# Mutating an antibody Fv against a DUF465 domain-containing protein

The target was a DUF465 domain-containing protein from Rhodocyclales: MSDMFEEAINLRHRLDVLRAEHRELDNAISRLSCAPDEDELAMRRLKKRKLIVRDRITLIERVLRPESPA

The starting Fv, numbered sequentially along each chain, was: VH: QVHLVQSGSELKKPGASVKVSCKASGYTSTDLIIKWVRQAPGQGLEWMGWIIPALGVIAYAQGFTGRFVFSLDTSVDTAFLEISSLKTEDTGIYYCATLLYKEISDNPYDDEVFVVWGRGTLVTVSS VL: QSVLTQPPSASGTPGQSVNISCSGSSSNIADSYFYWYQQLPGTAPKLLIYRNNKRPSGVPDRFSGSKSDTSASLAISGLRSEDEADYYCATVDSITKTNLFGGGTKLTVL

Co-folded model of the target and the binder:
Amino acid sequence: MSDMFEEAINLRHRLDVLRAEHRELDNAISRLSCAPDEDELAMRRLKKRKLIVRDRITLIERVLRPESPA
Amino acid sequence: QVHLVQSGSELKKPGASVKVSCKASGYTSTDLIIKWVRQAPGQGLEWMGWIIPALGVIAYAQGFTGRFVFSLDTSVDTAFLEISSLKTEDTGIYYCATLLYKEISDNPYDDEVFVVWGRGTLVTVSS
Amino acid sequence: QSVLTQPPSASGTPGQSVNISCSGSSSNIADSYFYWYQQLPGTAPKLLIYRNNKRPSGVPDRFSGSKSDTSASLAISGLRSEDEADYYCATVDSITKTNLFGGGTKLTVL
């Protein structure tokens, strides 16, 4: 049985994990952009992952807002 | 823009199963939040739960665990509601609905909310 | 558990105004948004009001919503015969995330 209260708890936990990953990706991107020999392919992979993580954060935040979707 | 097309009405006997479909068009189904709502004859609206494909979430309201199963086939952008071991009290109209957010500004509290409903699928269970 | 209570019926004459109330039973909905749905006979529900008092595009401004604490009200001015429908309030229990519909109000336009 997956009731909404238990899913909300699970989603809050997932949100914390994703926010930590987003911060780690930001830090990695910043370090790579400051290096003398920037690896363009690695930078593109990091930025792509960061966008995916951001999109998931946004979706979870919308689900957890105190709104009544239909 | 976004349309939800539901399968046709069903006439069933107690103990049978039914599978109601809800095809999304004009939008990628994995980006939707799909809700199911039941309306018994002459009664009000009753929220059954939702499926959030991008998050791998399926959640059921109290009273809709066990015999009710939500699923999604992404190859045909179609959500399904399956009801097993049908009872006469399962008679009603079953709606799918989706909630969409449209960003009006960079402030997320300014988002416009849209709700799109399917026409509903009448399921009649009688002996 | 949280319950939304609506009068089972309401009536008015063309050109008049009517209010439909929606009373919540729990403080858990005090910080939640209220939504209103119109269901015309034989059709799917349609969103009429979102986030207490906002109208989607295409909803006439004679429909308005308000909220006070755990209660909400839908006001319909300039009643027309096509407003004859069932009206549902909806919200969420902010603690349990339980979605709630009111029992509905049947509006008759005489």

Nothing was tested in the laboratory; all structures and effects on binding were a model's predictions.

1. The first variant was heavy-chain I52L+Y101L. Ile52, in CDR-H2, had rested against target Leu59 and Val63, and Tyr101, in CDR-H3, against target Arg62. The variant ranked lower than the starting design and was dropped. The model could not place it reliably, so its contacts were unknown. Leucine branches differently from isoleucine and lacks the flat ring that tyrosine can lay along an arginine, so either mutation could have spoiled the fit.

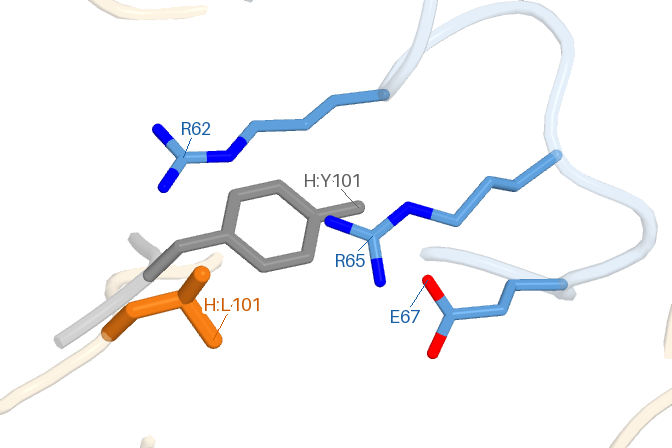
Heavy-chain Y101L is overlaid on the earlier pose near target Arg62, Arg65 and Glu67, with the old side chain gray, the new one orange and target residues blue. Here and below, any dashes link polar atoms that lie close in one sampled model; the text follows the consensus of the predictions, so the two can differ.

2. Heavy-chain A59K replaced a CDR-H2 alanine that had touched target Met4. The mutation was predicted to impair binding, and alanine stayed. No dependable pose emerged, but a long, charged side chain was plausibly hard to accommodate where a methyl group had met a nonpolar methionine.

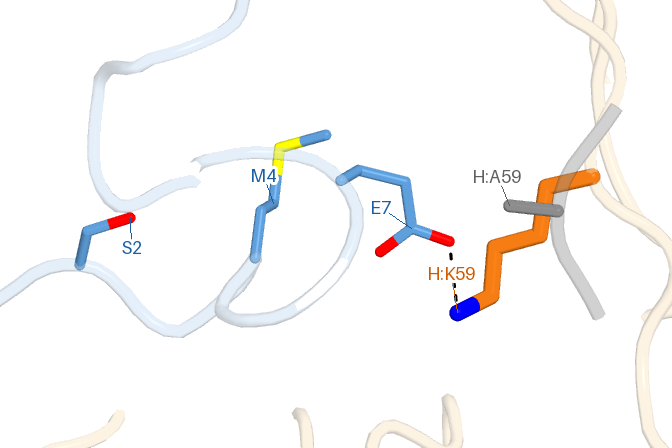
Heavy-chain A59K is shown with target Ser2, Met4 and Glu7.

3. Heavy-chain D111A + light-chain R51P altered two charged residues. Asp111, in CDR-H3, had formed a salt bridge with target Arg62, and Arg51, in CDR-L2, another with target Glu67. The calculation disfavored the pair, which was discarded. Although the resulting pose was uncertain, neither new residue could form a salt bridge, and proline may also have distorted its loop. The separate costs could not be told apart.

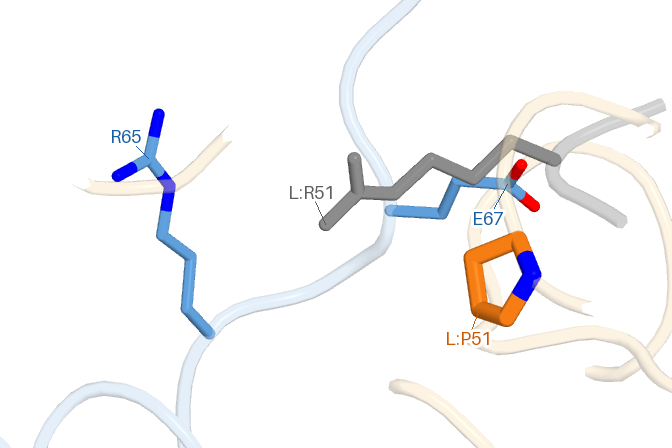
Light-chain R51P is shown with target Arg65 and Glu67.

4. Heavy-chain L99D put an acid in place of a CDR-H3 leucine that had lain against target Pro69. Computed binding was about the same, and the starting design remained the best design so far. Aspartate made no consistent contact with the target, which suggested that the leucine's contact had contributed little.

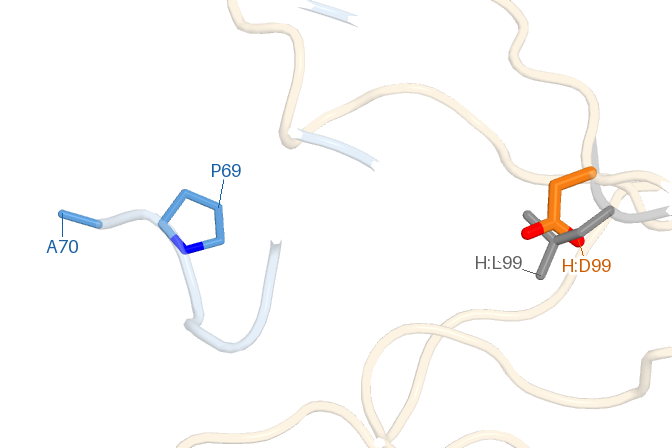
Heavy-chain L99D appears beside target Pro69 and Ala70.

5. Heavy-chain K35A shortened a CDR-H1 lysine that had hydrogen-bonded to the backbone of target Pro69 and Ala70 and leaned on Ala70. By the model, the variant was less likely to bind, so lysine was retained. The complex could not be modelled with confidence. Alanine could not have supplied those hydrogen bonds, although an effect on the antibody's own structure was also possible.

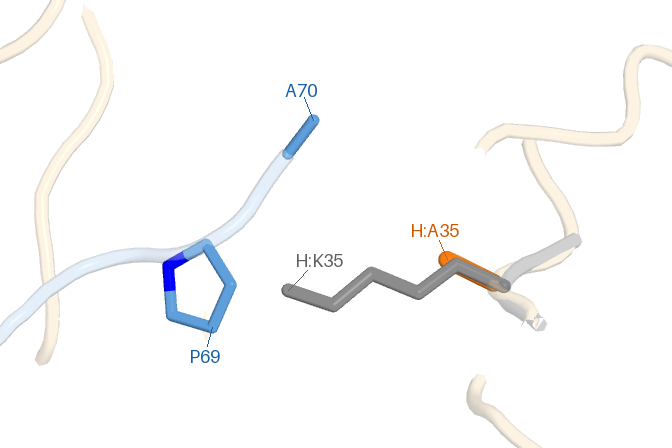
Heavy-chain K35A is overlaid on the earlier pose beside target Pro69 and Ala70.

6. Light-chain Y33D+V92K+K97I changed two loops. Tyr33, in CDR-L1, had touched target Glu67, and Val92, in CDR-L3, target Pro66. Lys97, also in CDR-L3, had lain against target Met4 and Ala8 and hydrogen-bonded to the Leu64 backbone, with its positive charge near that of Arg12. Computed binding went up, and this became the best design so far. Asp33 only grazed target Ser68, Lys92 hydrogen-bonded to the backbone of target Arg62 and Val63, and Ile97 nestled against target Met4, Ala8 and Leu64. Light-chain Ser94 and Ile95 also gained backbone hydrogen bonds to target Arg12. Lysine probably suited the exposed carbonyls at the end of the target helix, while isoleucine may have relieved repulsion with Arg12, but no single mutation could be credited.

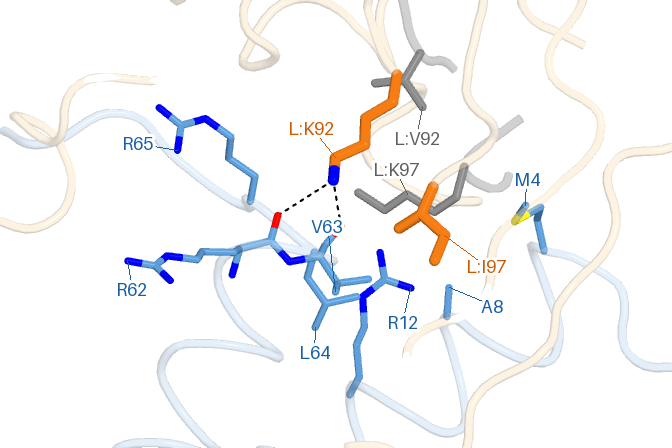
Light-chain V92K+K97I is shown with target Met4, Ala8, Arg12, Arg62, Val63, Leu64 and Arg65.

7. Light-chain I95V trimmed a CDR-L3 residue whose side chain had met target Phe5 and whose backbone had bonded to target Arg12. The variant ranked about level with the best design so far and was not adopted. Valine kept both interactions, so isoleucine's extra carbon appeared dispensable.

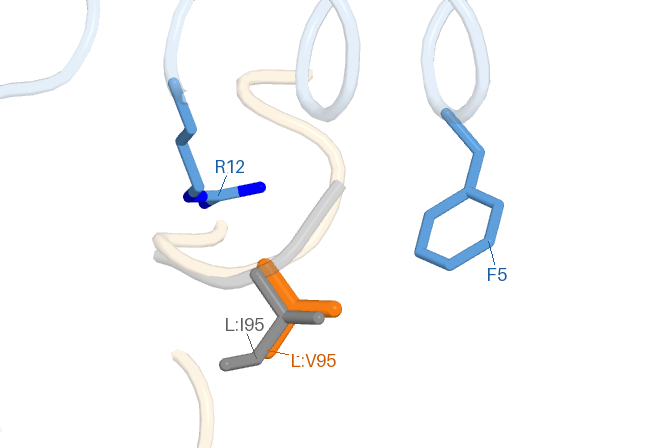
Light-chain I95V appears with target Phe5 and Arg12.

8. Light-chain I95F replaced the same isoleucine, next to target Phe5 and Arg12, with an aromatic residue. Predicted binding hardly moved, and isoleucine stayed. Both interactions persisted, while heavy-chain Tyr101 reached target Pro69, heavy-chain Tyr109 hydrogen-bonded to target Glu67, and light-chain Ser94 met target Pro66. These additions brought no evident benefit. The position seemed tolerant of nonpolar side chains of different sizes, perhaps because its hydrogen bond used the backbone.

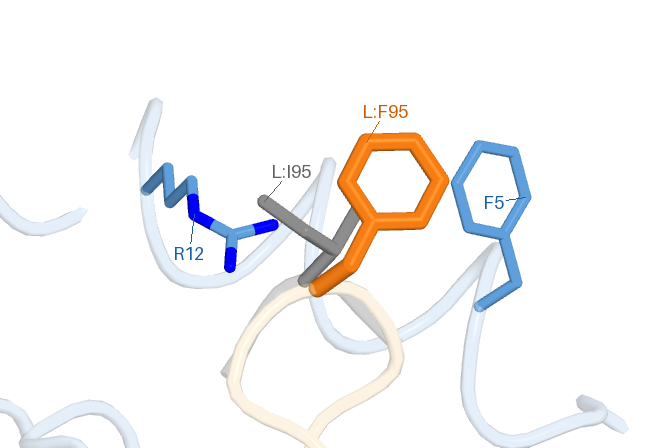
Light-chain I95F appears with target Phe5 and Arg12.

9. Heavy-chain Y101A removed the CDR-H3 ring that had lain against target Arg62. Computed binding went down, and the mutation was rejected. Alanine had no lasting target contact, and the salt bridge from heavy-chain Asp111 to Arg62 also disappeared. New contacts of heavy-chain Asp31 with target Leu59 and light-chain Asp31 with target Pro66 did not compensate. The ring had probably held the arginine in position for its salt bridge, an explanation also consistent with variant 1.

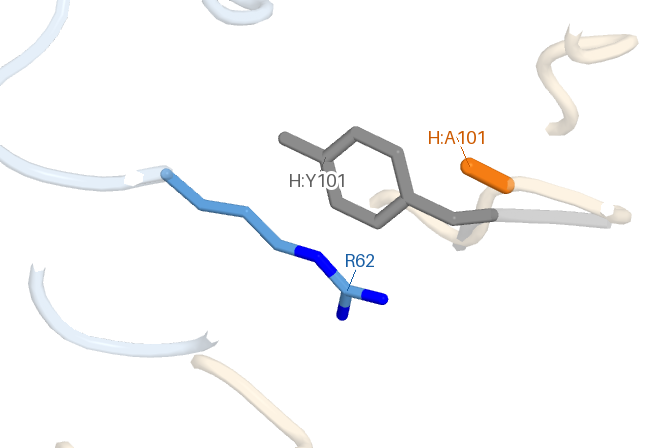
Heavy-chain Y101A is shown with target Arg62.

10. Light-chain D33G removed the CDR-L1 side chain introduced in variant 6, which had only brushed target Ser68. The calculation favored the mutation, making this the best design so far. Gly33 formed a backbone-to-backbone hydrogen bond with target Pro66, and light-chain Arg51 and Ser94 gained contacts with target Glu67 and Pro66, respectively. Glycine's small size and flexibility probably let the loop approach the target's tail. Removing a negative charge near Glu67 may also have helped.

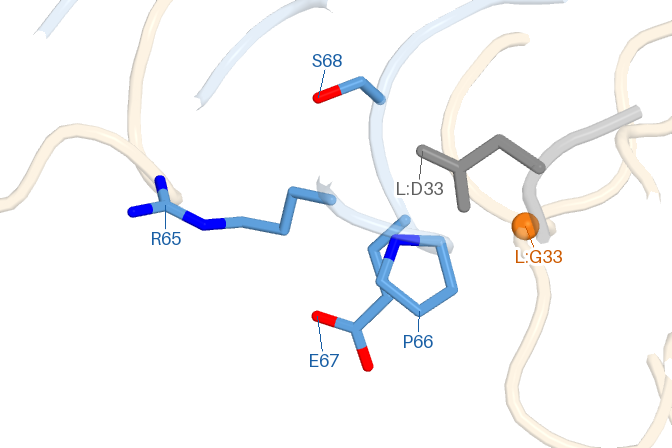
Light-chain D33G is shown with target Arg65, Pro66, Glu67 and Ser68.

11. Light-chain I97N placed a neutral, polar side chain where isoleucine had touched target Met4, Ala8 and Leu64. The ranking was essentially unchanged, and isoleucine was kept. Asparagine retained only the Ala8 contact, and light-chain Ile95 lost its backbone bond to target Arg12. Extensive nonpolar packing at position 97 therefore seemed unnecessary.

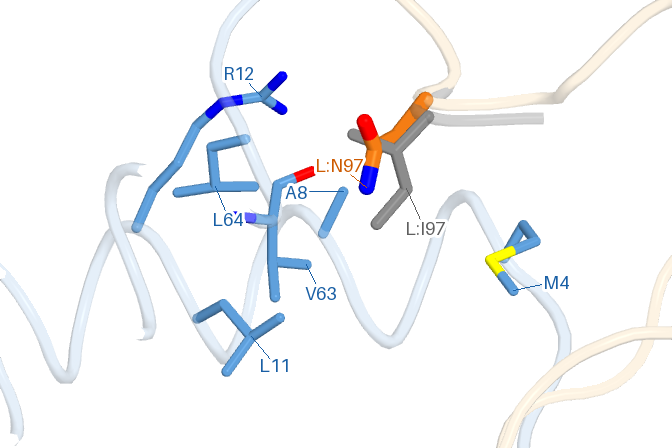
Light-chain I97N appears among target Met4, Ala8, Leu11, Arg12, Val63 and Leu64.

12. Light-chain K92V+I97K restored two starting residues. Lys92 had by then been bonding to the backbone of target Arg62, Val63 and Arg65, and Ile97 had touched target Met4, Ala8 and Leu64. The variant ranked lower and was set aside. Val92 merely skimmed target Pro66 and Ser68, whereas Lys97 kept isoleucine's contacts and bonded to the Leu64 backbone. Light-chain Ser94 lost its interactions with target Arg12 and Pro66, and heavy-chain Tyr109 left target Arg65. A lysine thus seemed better placed at 92 than at 97, although the two effects were not separated.

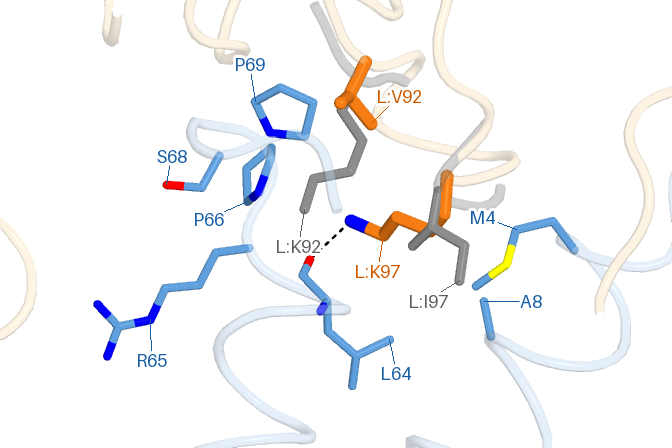
Light-chain K92V+I97K is shown with target Met4, Ala8, Leu64, Arg65, Pro66, Ser68 and Pro69.

13. Heavy-chain L55F+V113L enlarged two nonpolar residues. Leu55, in CDR-H2, had contacted target Arg56, Leu59 and Ile60 and bonded through its backbone to Arg14, while Val113, in CDR-H3, had touched target Pro69. The pair was predicted to impair binding and was not kept. Both new residues preserved those interactions, and Phe55 also leaned on Arg14, but heavy-chain Ile52 lost contact with target Leu59. Added bulk at either site may have shifted the neighboring packing.

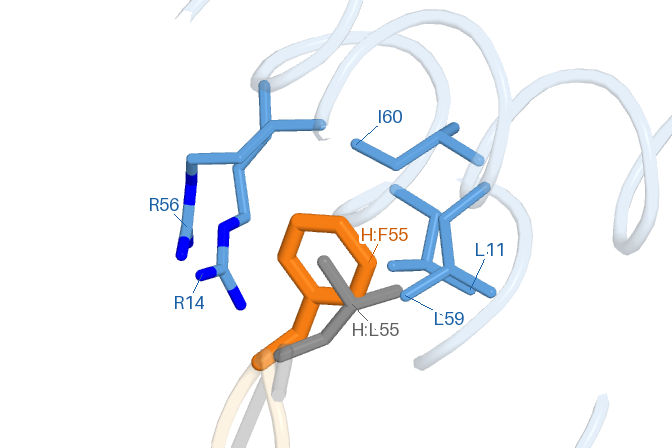
Heavy-chain L55F appears among target Leu11, Arg14, Arg56, Leu59 and Ile60.

14. Heavy-chain D111E was combined with light-chain S94G+T98R. Asp111 had paired with target Arg62. In CDR-L3, Ser94 had touched target Pro66 and bonded through its backbone to Arg12, and Thr98 had scarcely reached target Met4. Computed binding stayed about the same, so none was carried forward. Glu111 preserved the salt bridge, Gly94 only grazed its former partners, and Arg98 lay against Met4 and formed a salt bridge with target Asp3. Gains and losses may have cancelled, or each may have been small.

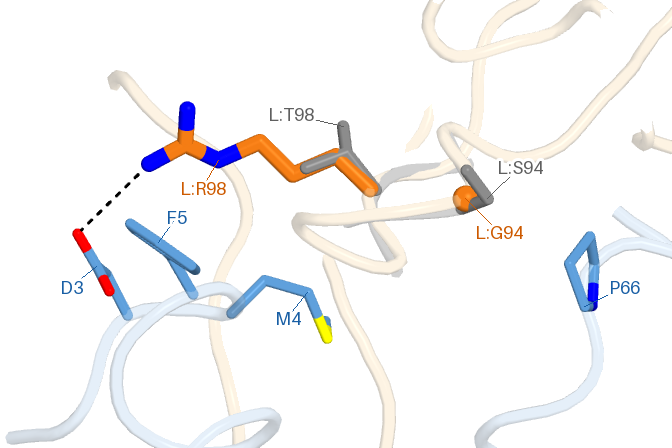
Light-chain S94G+T98R is shown with target Asp3, Met4, Phe5 and Pro66.

15. Heavy-chain D31L + light-chain Y35Q changed the first CDR of each chain. Asp31 had made only glancing contact with target Leu59. Tyr35 had bonded to the backbone of target Glu67 and Ser68 and rested on Ser68 and Pro69. The variant ranked higher and became the best design so far. Leu31 had no persistent target contact, Gln35 touched only Pro69, and heavy-chain Ile52 lost contact with target Val63. These contacts did not explain the gain, and neither mutation was tested alone.

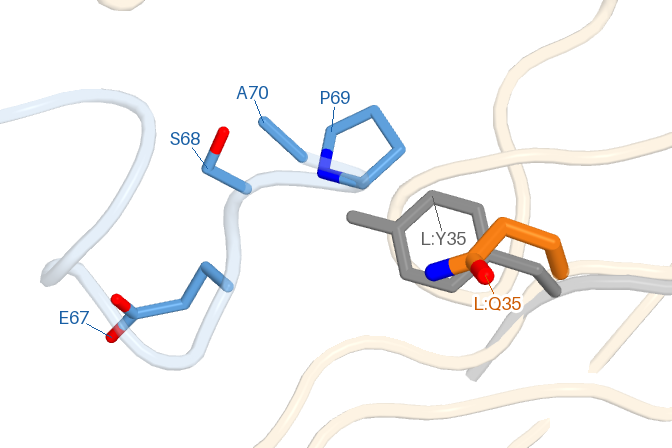
Light-chain Y35Q is shown with target Glu67, Ser68, Pro69 and Ala70.

Variant 15 was the best design overall, carrying heavy-chain D31L and light-chain Y33G+Y35Q+V92K+K97I. It ranked far higher than the starting design, and its interface was predicted with moderate confidence. Its sequence was: VH: QVHLVQSGSELKKPGASVKVSCKASGYTSTLLIIKWVRQAPGQGLEWMGWIIPALGVIAYAQGFTGRFVFSLDTSVDTAFLEISSLKTEDTGIYYCATLLYKEISDNPYDDEVFVVWGRGTLVTVSS VL: QSVLTQPPSASGTPGQSVNISCSGSSSNIADSGFQWYQQLPGTAPKLLIYRNNKRPSGVPDRFSGSKSDTSASLAISGLRSEDEADYYCATKDSITITNLFGGGTKLTVL

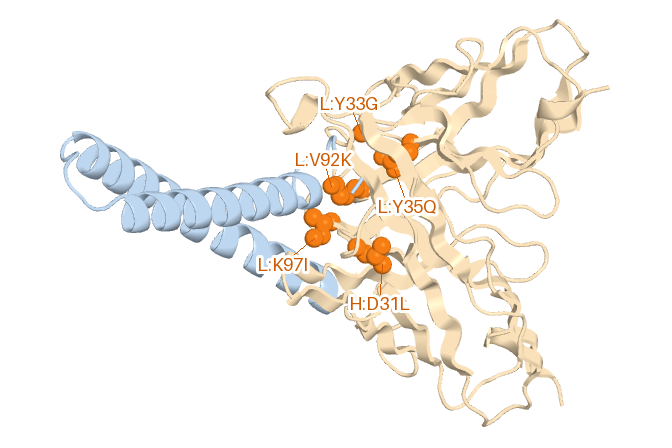
The final complex is shown with the target pale blue, the binder pale orange and the side chains that differ from the start as orange spheres.

The predictions favored a binder that covered the target's nonpolar helical surface and hydrogen-bonded to the backbone leading into its tail. Heavy-chain Ile33, Trp47, Trp50, Ile52 and Leu55 together covered target Met4, Leu59, Ile60 and Val63. Target Arg62 was best served by an aromatic ring at heavy-chain 101, accompanied by an acid at 111. In the light chain, the model preferred glycine at 33 and lysine at 92, the latter together with an uncharged residue at 97, while position 95 accepted valine, isoleucine or phenylalanine. Heavy-chain Leu31 and light-chain Gln35 were favored as a pair, for unclear reasons.

The changes to avoid, by the model, were alanine at heavy-chain 35 or 101 and lysine at heavy-chain 59. Also disfavored were the paired changes that put leucine at heavy-chain 52 and 101, enlarged heavy-chain 55 and 113, removed the charged partners of target Arg62 and Glu67, or moved the light-chain lysine from 92 back to 97.